The starting design, an 84-residue minibinder, lay with its second and third helices against a largely helical face of TusB, a sulfurtransferase complex subunit from Methylococcales.

Target sequence: MLHIVSKVPLTTRLFDRLGTNENDSVIITGDAVITVMREGEWANYWAVVVTQMTVNVLSVDLAIRGLVESDLVSGLKLVDYSGFVDLTVVHPVMHSWH

Starting design: MSEEEFELLLKEVREFFKEEKEELENPDEDPDELYHRFLLAFPRVVKLMREVKLSKEQSEELKKVMKEAASDSVDVLLERAKSQ

All structures and outcomes here were computed rather than measured, and real binding may differ.

From binder helix 2, Leu39, Phe42, Pro43 and Val46 covered a mostly nonpolar patch around target Phe84, Val85, Thr88 and Val89. From helix 3, Ala70, Val74 and Leu77 gathered around target Tyr81. Salt bridges joined binder Glu33 to target Lys7, and binder Lys63 and Lys67 to target Asp86. Each design was made from, and compared with, the best binder so far, called the reference.

## Design 1

Leu39Trp + Arg50Met ranked far lower than the start. Binder Leu39 had rested on target Thr29 and Phe84, while binder Arg50 hydrogen-bonded to the target backbone. The variant could not be placed reliably, so crowding by tryptophan remained only a possibility.

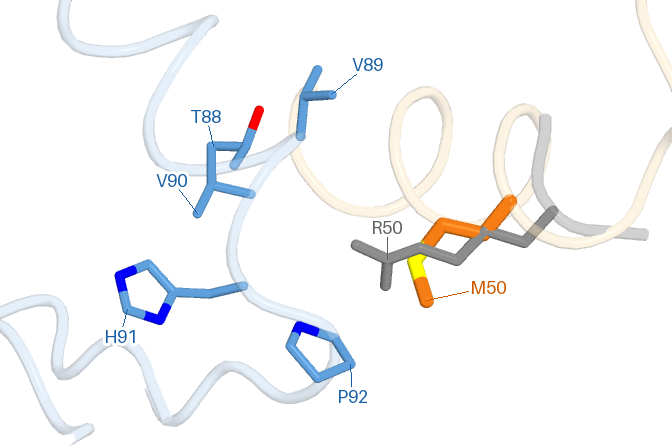
Arg50Met overlaid on the reference pose near target Val89 to Pro92, with the old side chain gray, the new one orange and target residues blue. These views use one predicted model apiece and draw its polar contacts as dashes; the text goes by what most predictions agree on, which may be fewer bonds.

## Design 2

Lys67Asn brought a large predicted loss. In helix 3, the lysine had formed a salt bridge with target Asp86 and a hydrogen bond with Ser82. No dependable pose emerged, plausibly because short, neutral asparagine could not replace that charge pairing.

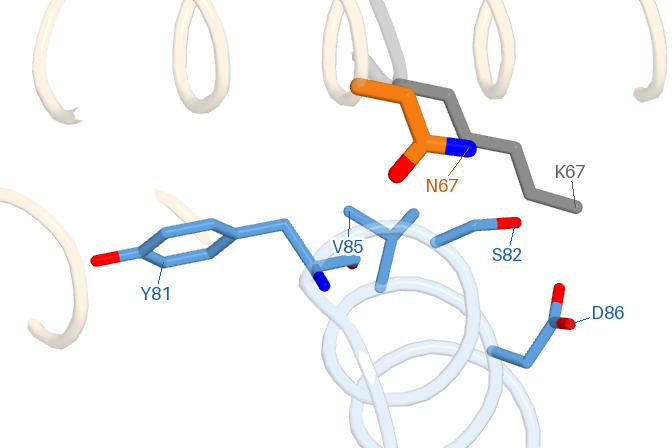
Lys67Asn overlaid on the reference pose beside target Ser82, Val85 and Asp86.

## Design 3

Val74Glu + Leu77Val ranked far higher and became the reference. Both helix 3 positions still touched target Tyr81 and now also reached Val60. The glutamate hydrogen-bonded to the backbone of target Tyr81, despite the nearby negative charge of Asp80. Meanwhile, binder Tyr35 gave up its hydrogen bonds to target Asp61 and Tyr81 and met Ile64. The broader packing may have helped, although the edits were not separated.

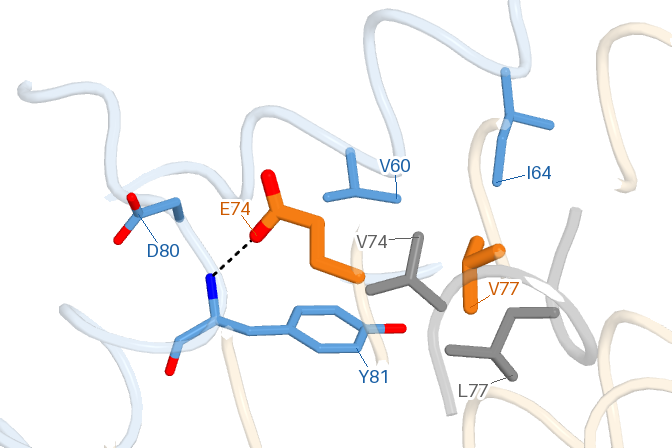
Val74Glu + Leu77Val with target Val60, Asp80 and Tyr81.

## Design 4

A large predicted loss followed Tyr35Leu. This helix 2 position exchanged contact with target Ile64 for contact with Tyr81, and binder Lys67 lost a backbone hydrogen bond to target Ser82. A purely nonpolar side chain perhaps suited the nearby hydroxyl and carboxylate groups poorly.

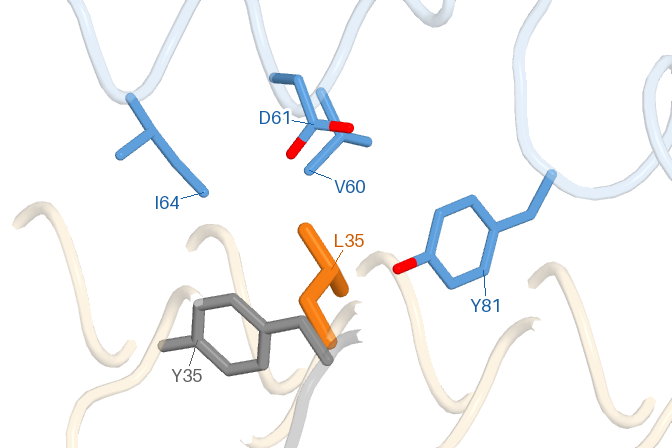
Tyr35Leu among target Asp61, Ile64 and Tyr81.

## Design 5

His36Tyr + Lys63Val + Ala70Trp ranked far lower. The model found no convincing placement. Valine removed a salt bridge to target Asp86, tryptophan added bulk where alanine had fitted against target Tyr81, and tyrosine replaced a histidine that grazed target Ser6. Any of these could have contributed.

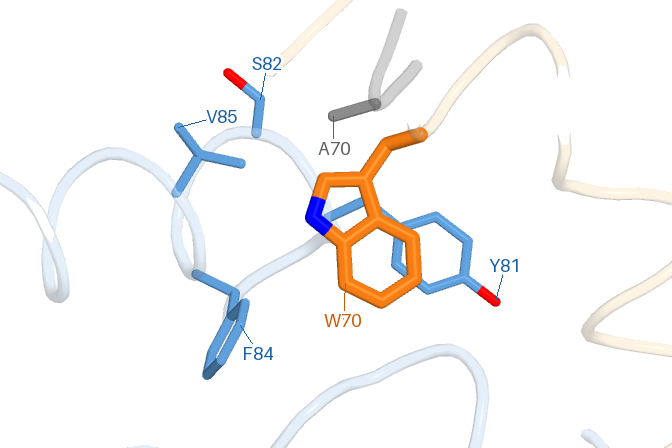
Ala70Trp with target Tyr81, Ser82, Phe84 and Val85.

## Design 6

Tyr35Glu gave a predicted gain and was carried forward. Whereas tyrosine had leaned on target Ile64, glutamate both packed against and hydrogen-bonded to target Tyr81, apparently outweighing repulsion from Asp61. Binder His36 also gained a hydrogen bond to target Ser6 and contact with His98, and binder Leu78 reached target Val60.

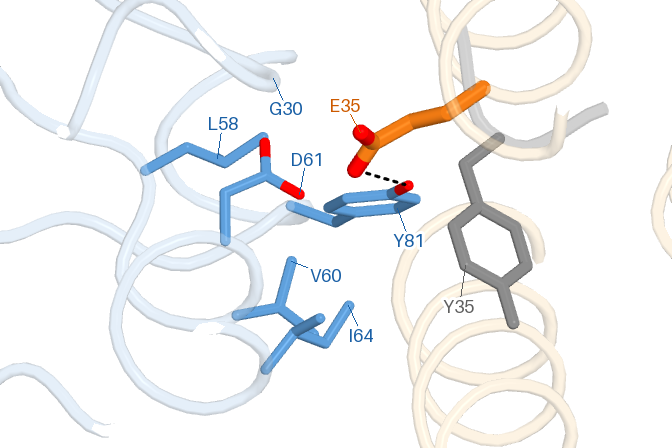
Tyr35Glu near target Asp61, Ile64 and Tyr81.

## Design 7

With Phe38Arg, the design ranked far lower. The helix 2 phenylalanine had lain against target Tyr81, whereas arginine found no lasting partner. Binder Asp32 also lost its salt bridge to target Arg65. A flexible, charged chain was probably a poor substitute for aromatic packing.

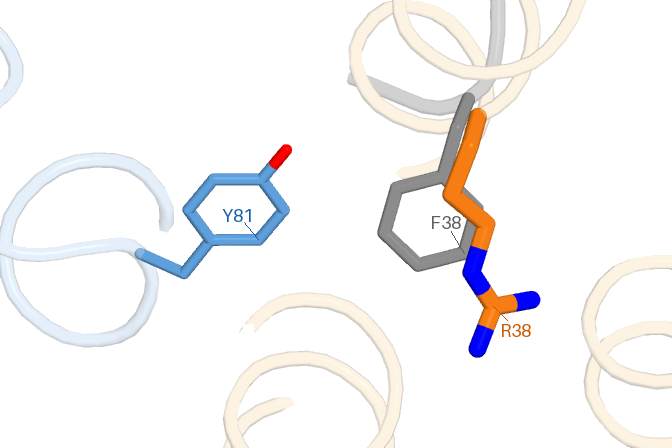
Phe38Arg beside target Tyr81.

## Design 8

Glu33Gln + Pro43Val + Val46Asn produced a predicted loss. Along helix 2, glutamine forfeited the salt bridge to target Lys7, and the new valine touched target Met94 but not Thr88. Asparagine hydrogen-bonded to target Thr88 while leaving Val89. The added bond seemingly did not repay the lost charge pairing and nonpolar contact.

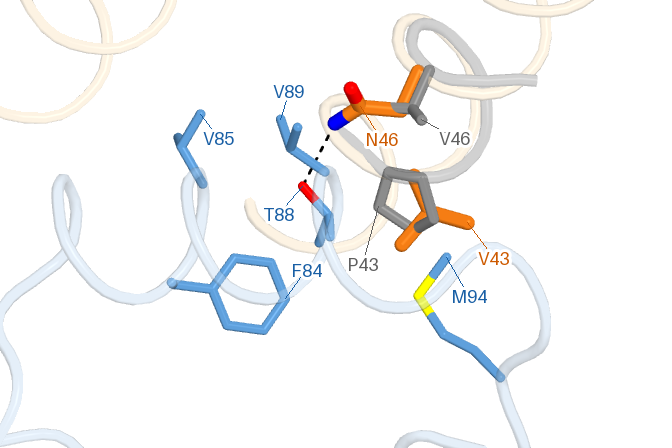
Pro43Val + Val46Asn facing target Thr88, Val89 and Met94.

## Design 9

Arg44Phe + Val46Ala ranked lower. Binder position 44 had no consistent target contact with either side chain, while alanine at 46 retained target Thr88 but fell short of Val89. Reduced packing was the more direct explanation, although an indirect effect of phenylalanine remained possible.

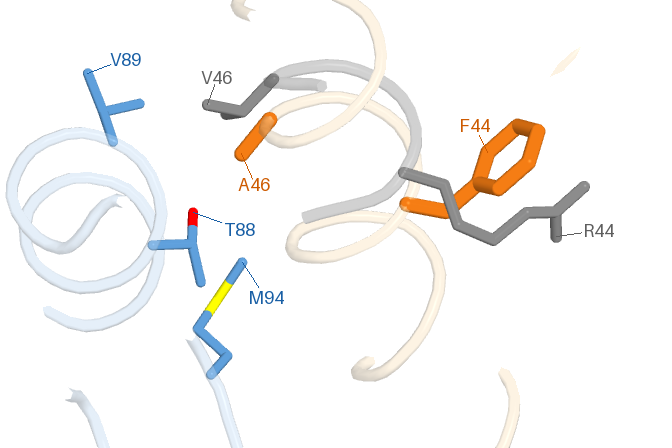
Arg44Phe + Val46Ala with target Thr88, Val89 and Met94.

## Design 10

Ala70Ile caused a large predicted loss. Isoleucine still touched target Tyr81, but binder His36 lost its contacts with target Ser6 and His98, and binder Lys67 its bond to the backbone of target Ser82. The branched side chain may have wedged helix 3 out of its close fit.

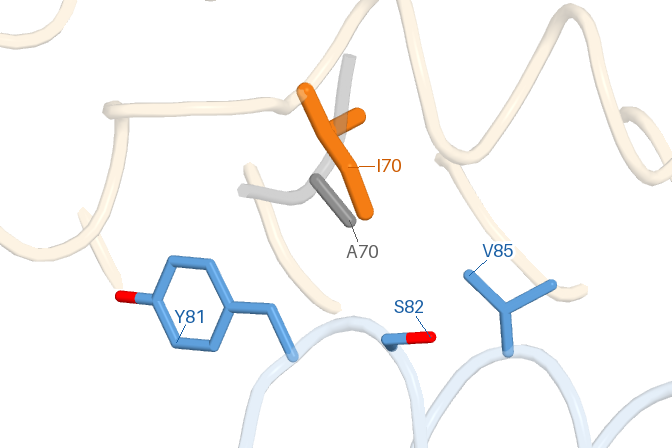
Ala70Ile beside target Tyr81, Ser82 and Val85.

## Design 11

The pair Leu40Ile + Arg50Tyr ranked lower. Tyrosine preserved arginine's hydrogen bond to the backbone of target Val89 and its contact with Pro92. Isoleucine lost a marginal contact with target Ile4, and neighbouring binder Leu39 left target Thr29. These small changes did not clearly explain the result.

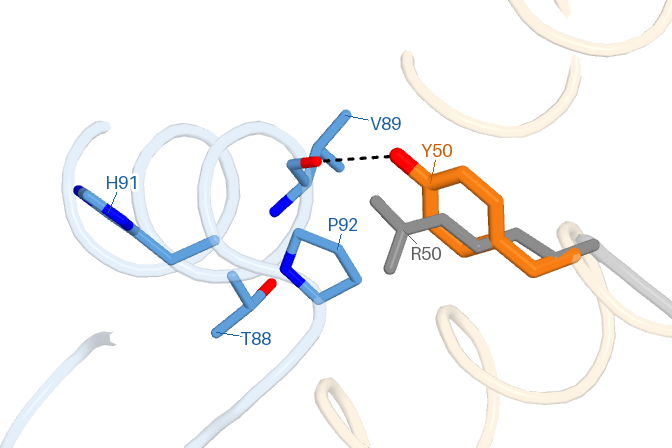
Arg50Tyr near target Val89, His91 and Pro92.

## Design 12

Glu74Asn ranked far lower. Asparagine kept the hydrogen bond to the backbone of target Tyr81 and removed the like charge beside Asp80, but no longer reached Val60. This suggested that glutamate's length mattered, and that the hydrogen bond alone was insufficient.

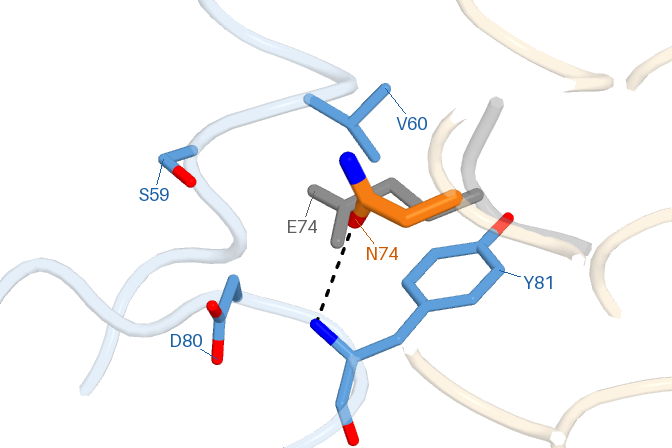
Glu74Asn among target Val60, Asp80 and Tyr81.

## Design 13

For Glu33Asn + Leu78Arg, the outcome was a predicted loss. Asparagine reduced the salt bridge with target Lys7 to a hydrogen bond and dropped the bond to His98. Arginine maintained leucine's contact with target Val60, but brought charge to a nonpolar site. Either change could have been costly.

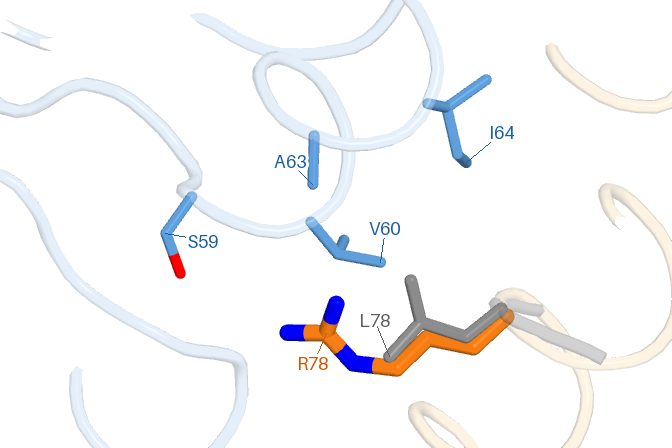
Leu78Arg near target Val60, Ala63 and Ile64.

## Design 14

Asp32Glu + Glu74Asp + Leu78Tyr ranked far lower. Binder position 32 kept its salt bridge to target Arg65, and tyrosine spread from target Val60 onto Ala63 and Ile64. Aspartate at binder position 74, like asparagine before it, missed target Val60. That again pointed to length, although the accompanying edits prevented firm attribution.

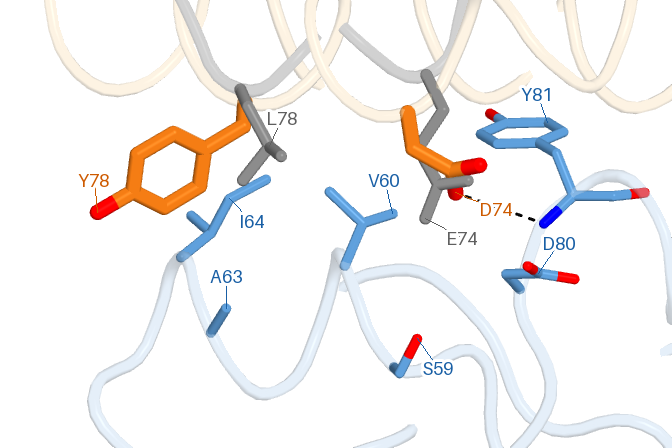
Glu74Asp + Leu78Tyr with target Val60, Ala63, Ile64 and Tyr81.

## Design 15

Val46Ala + Arg50Ala led to a predicted loss. The alanines still touched target Thr88 and Pro92, respectively, but both let go of target Val89, one losing packing and the other a backbone hydrogen bond. As in design 9, shortening the valine may have left this patch poorly covered.

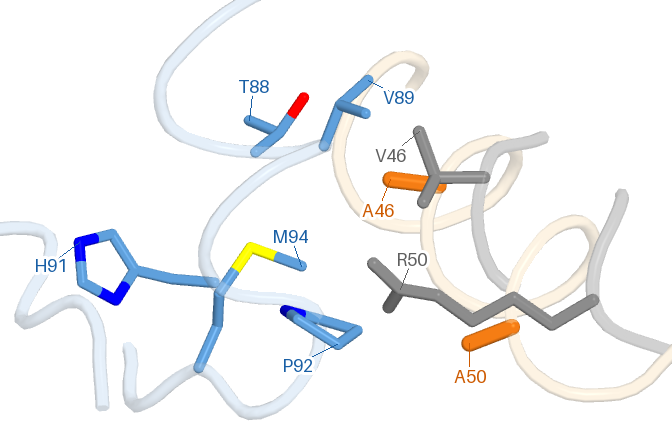
Val46Ala + Arg50Ala facing target Thr88, Val89 and Pro92.

## Design 16

Arg50Gln left the ranking essentially unchanged, and the reference was retained. Glutamine stayed against target Pro92 without bonding to the backbone of Val89. Arginine's charge and hydrogen bond therefore appeared dispensable here.

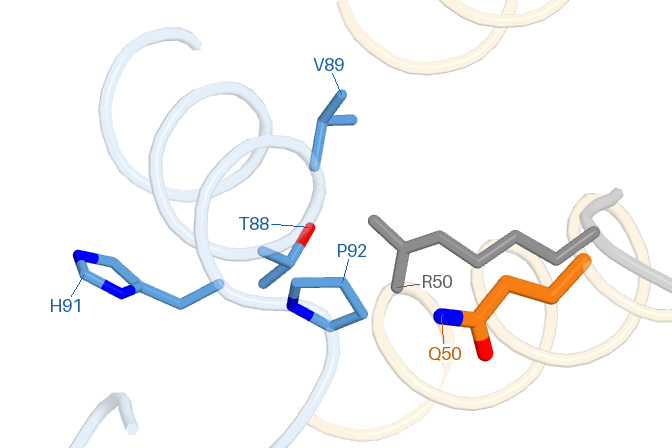
Arg50Gln beside target Val89 and Pro92.

## Design 17

Glu35Ser + Val77Ile + Ala81Val ranked far lower. Serine hydrogen-bonded to target Asp61 and Tyr81 but lacked glutamate's packing on the latter. The enlarged helix 3 residues kept their target partners, Tyr81 and Ile64, while binder Glu33 lost its salt bridge to target Lys7. Lost packing or added bulk may have shifted the interface.

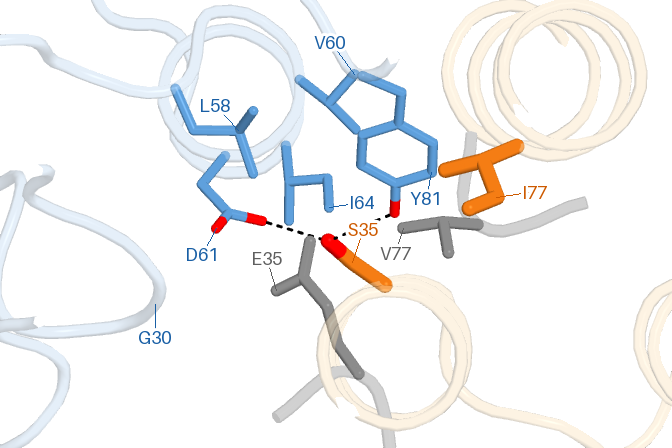
Glu35Ser + Val77Ile among target Val60, Asp61, Ile64 and Tyr81.

## Design 18

Phe42Ile + Pro43Gly + Lys82Ala yielded a predicted gain and became the reference. Isoleucine preserved packing on target Phe84 and Val85, glycine only brushed proline's target partners Thr88 and Met94, and binder position 82 remained without a stable contact. Binder Asp32 gained contact with target Gly30 and a bond to the backbone of Asp31. Smaller side chains perhaps let helix 2 settle differently, but no single edit could be credited.

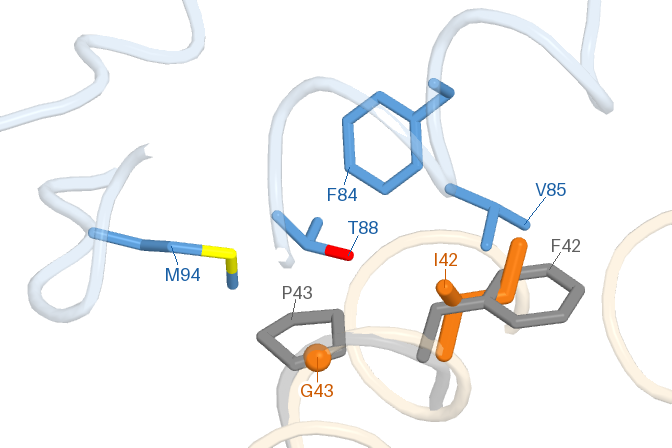
Phe42Ile + Pro43Gly with target Phe84, Val85, Thr88 and Met94.

## Design 19

His36Phe + Leu39Pro ranked far lower. Phenylalanine lost histidine's hydrogen bond to target Ser96 and its contact with His98. Proline kept target Tyr81 and Phe84 but not Thr29. Lacking a backbone amide hydrogen, it may also have distorted helix 2, consistent with binder Asp32 leaving target Gly30 and Asp31.

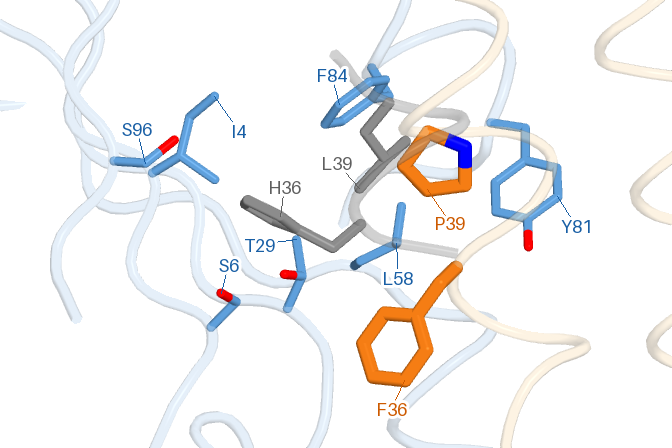
His36Phe + Leu39Pro near target Thr29, Tyr81, Phe84 and Ser96.

## The resulting interface

Design 18 was the best overall and ranked far higher than the start, with a confidently predicted interface. It carried Tyr35Glu + Phe42Ile + Pro43Gly + Val74Glu + Leu77Val + Lys82Ala.

Final design: MSEEEFELLLKEVREFFKEEKEELENPDEDPDELEHRFLLAIGRVVKLMREVKLSKEQSEELKKVMKEAASDSEDVVLERAASQ

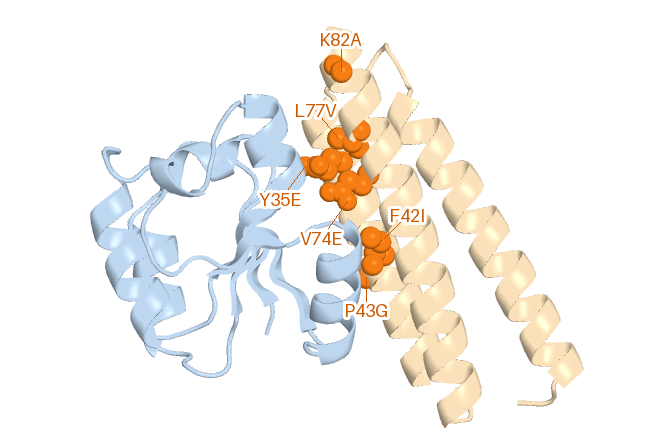
The final complex, with the target pale blue, the binder pale orange and side chains that differ from the start as orange spheres.

The predictions favored a binder that surrounded target Tyr81 with nonpolar side chains at positions 38, 39 and 77 and a small alanine at 70. Glutamate suited binder positions 35 and 74 despite nearby target aspartates, apparently because the first both packed on and hydrogen-bonded to target Tyr81, and the second reached target Val60. Along helix 2, a hydrophobic residue at 42 and valine at 46 covered target Phe84, Val85, Thr88 and Val89.

Around this core, the favored designs kept complementary charges, with binder Asp32 against target Arg65, binder Glu33 against target Lys7, and binder Lys63 and Lys67 against target Asp86. Binder His36 supplied a hydrogen bond to target Ser96, while binder position 50 tolerated glutamine. Single edits argued against leucine at binder position 35, arginine at 38, a short neutral residue at 67 or 74, and added bulk at 70. Combined edits suggested, less firmly, avoiding a neutral residue at 33, proline or tryptophan at 39, and a smaller or polar side chain at 46.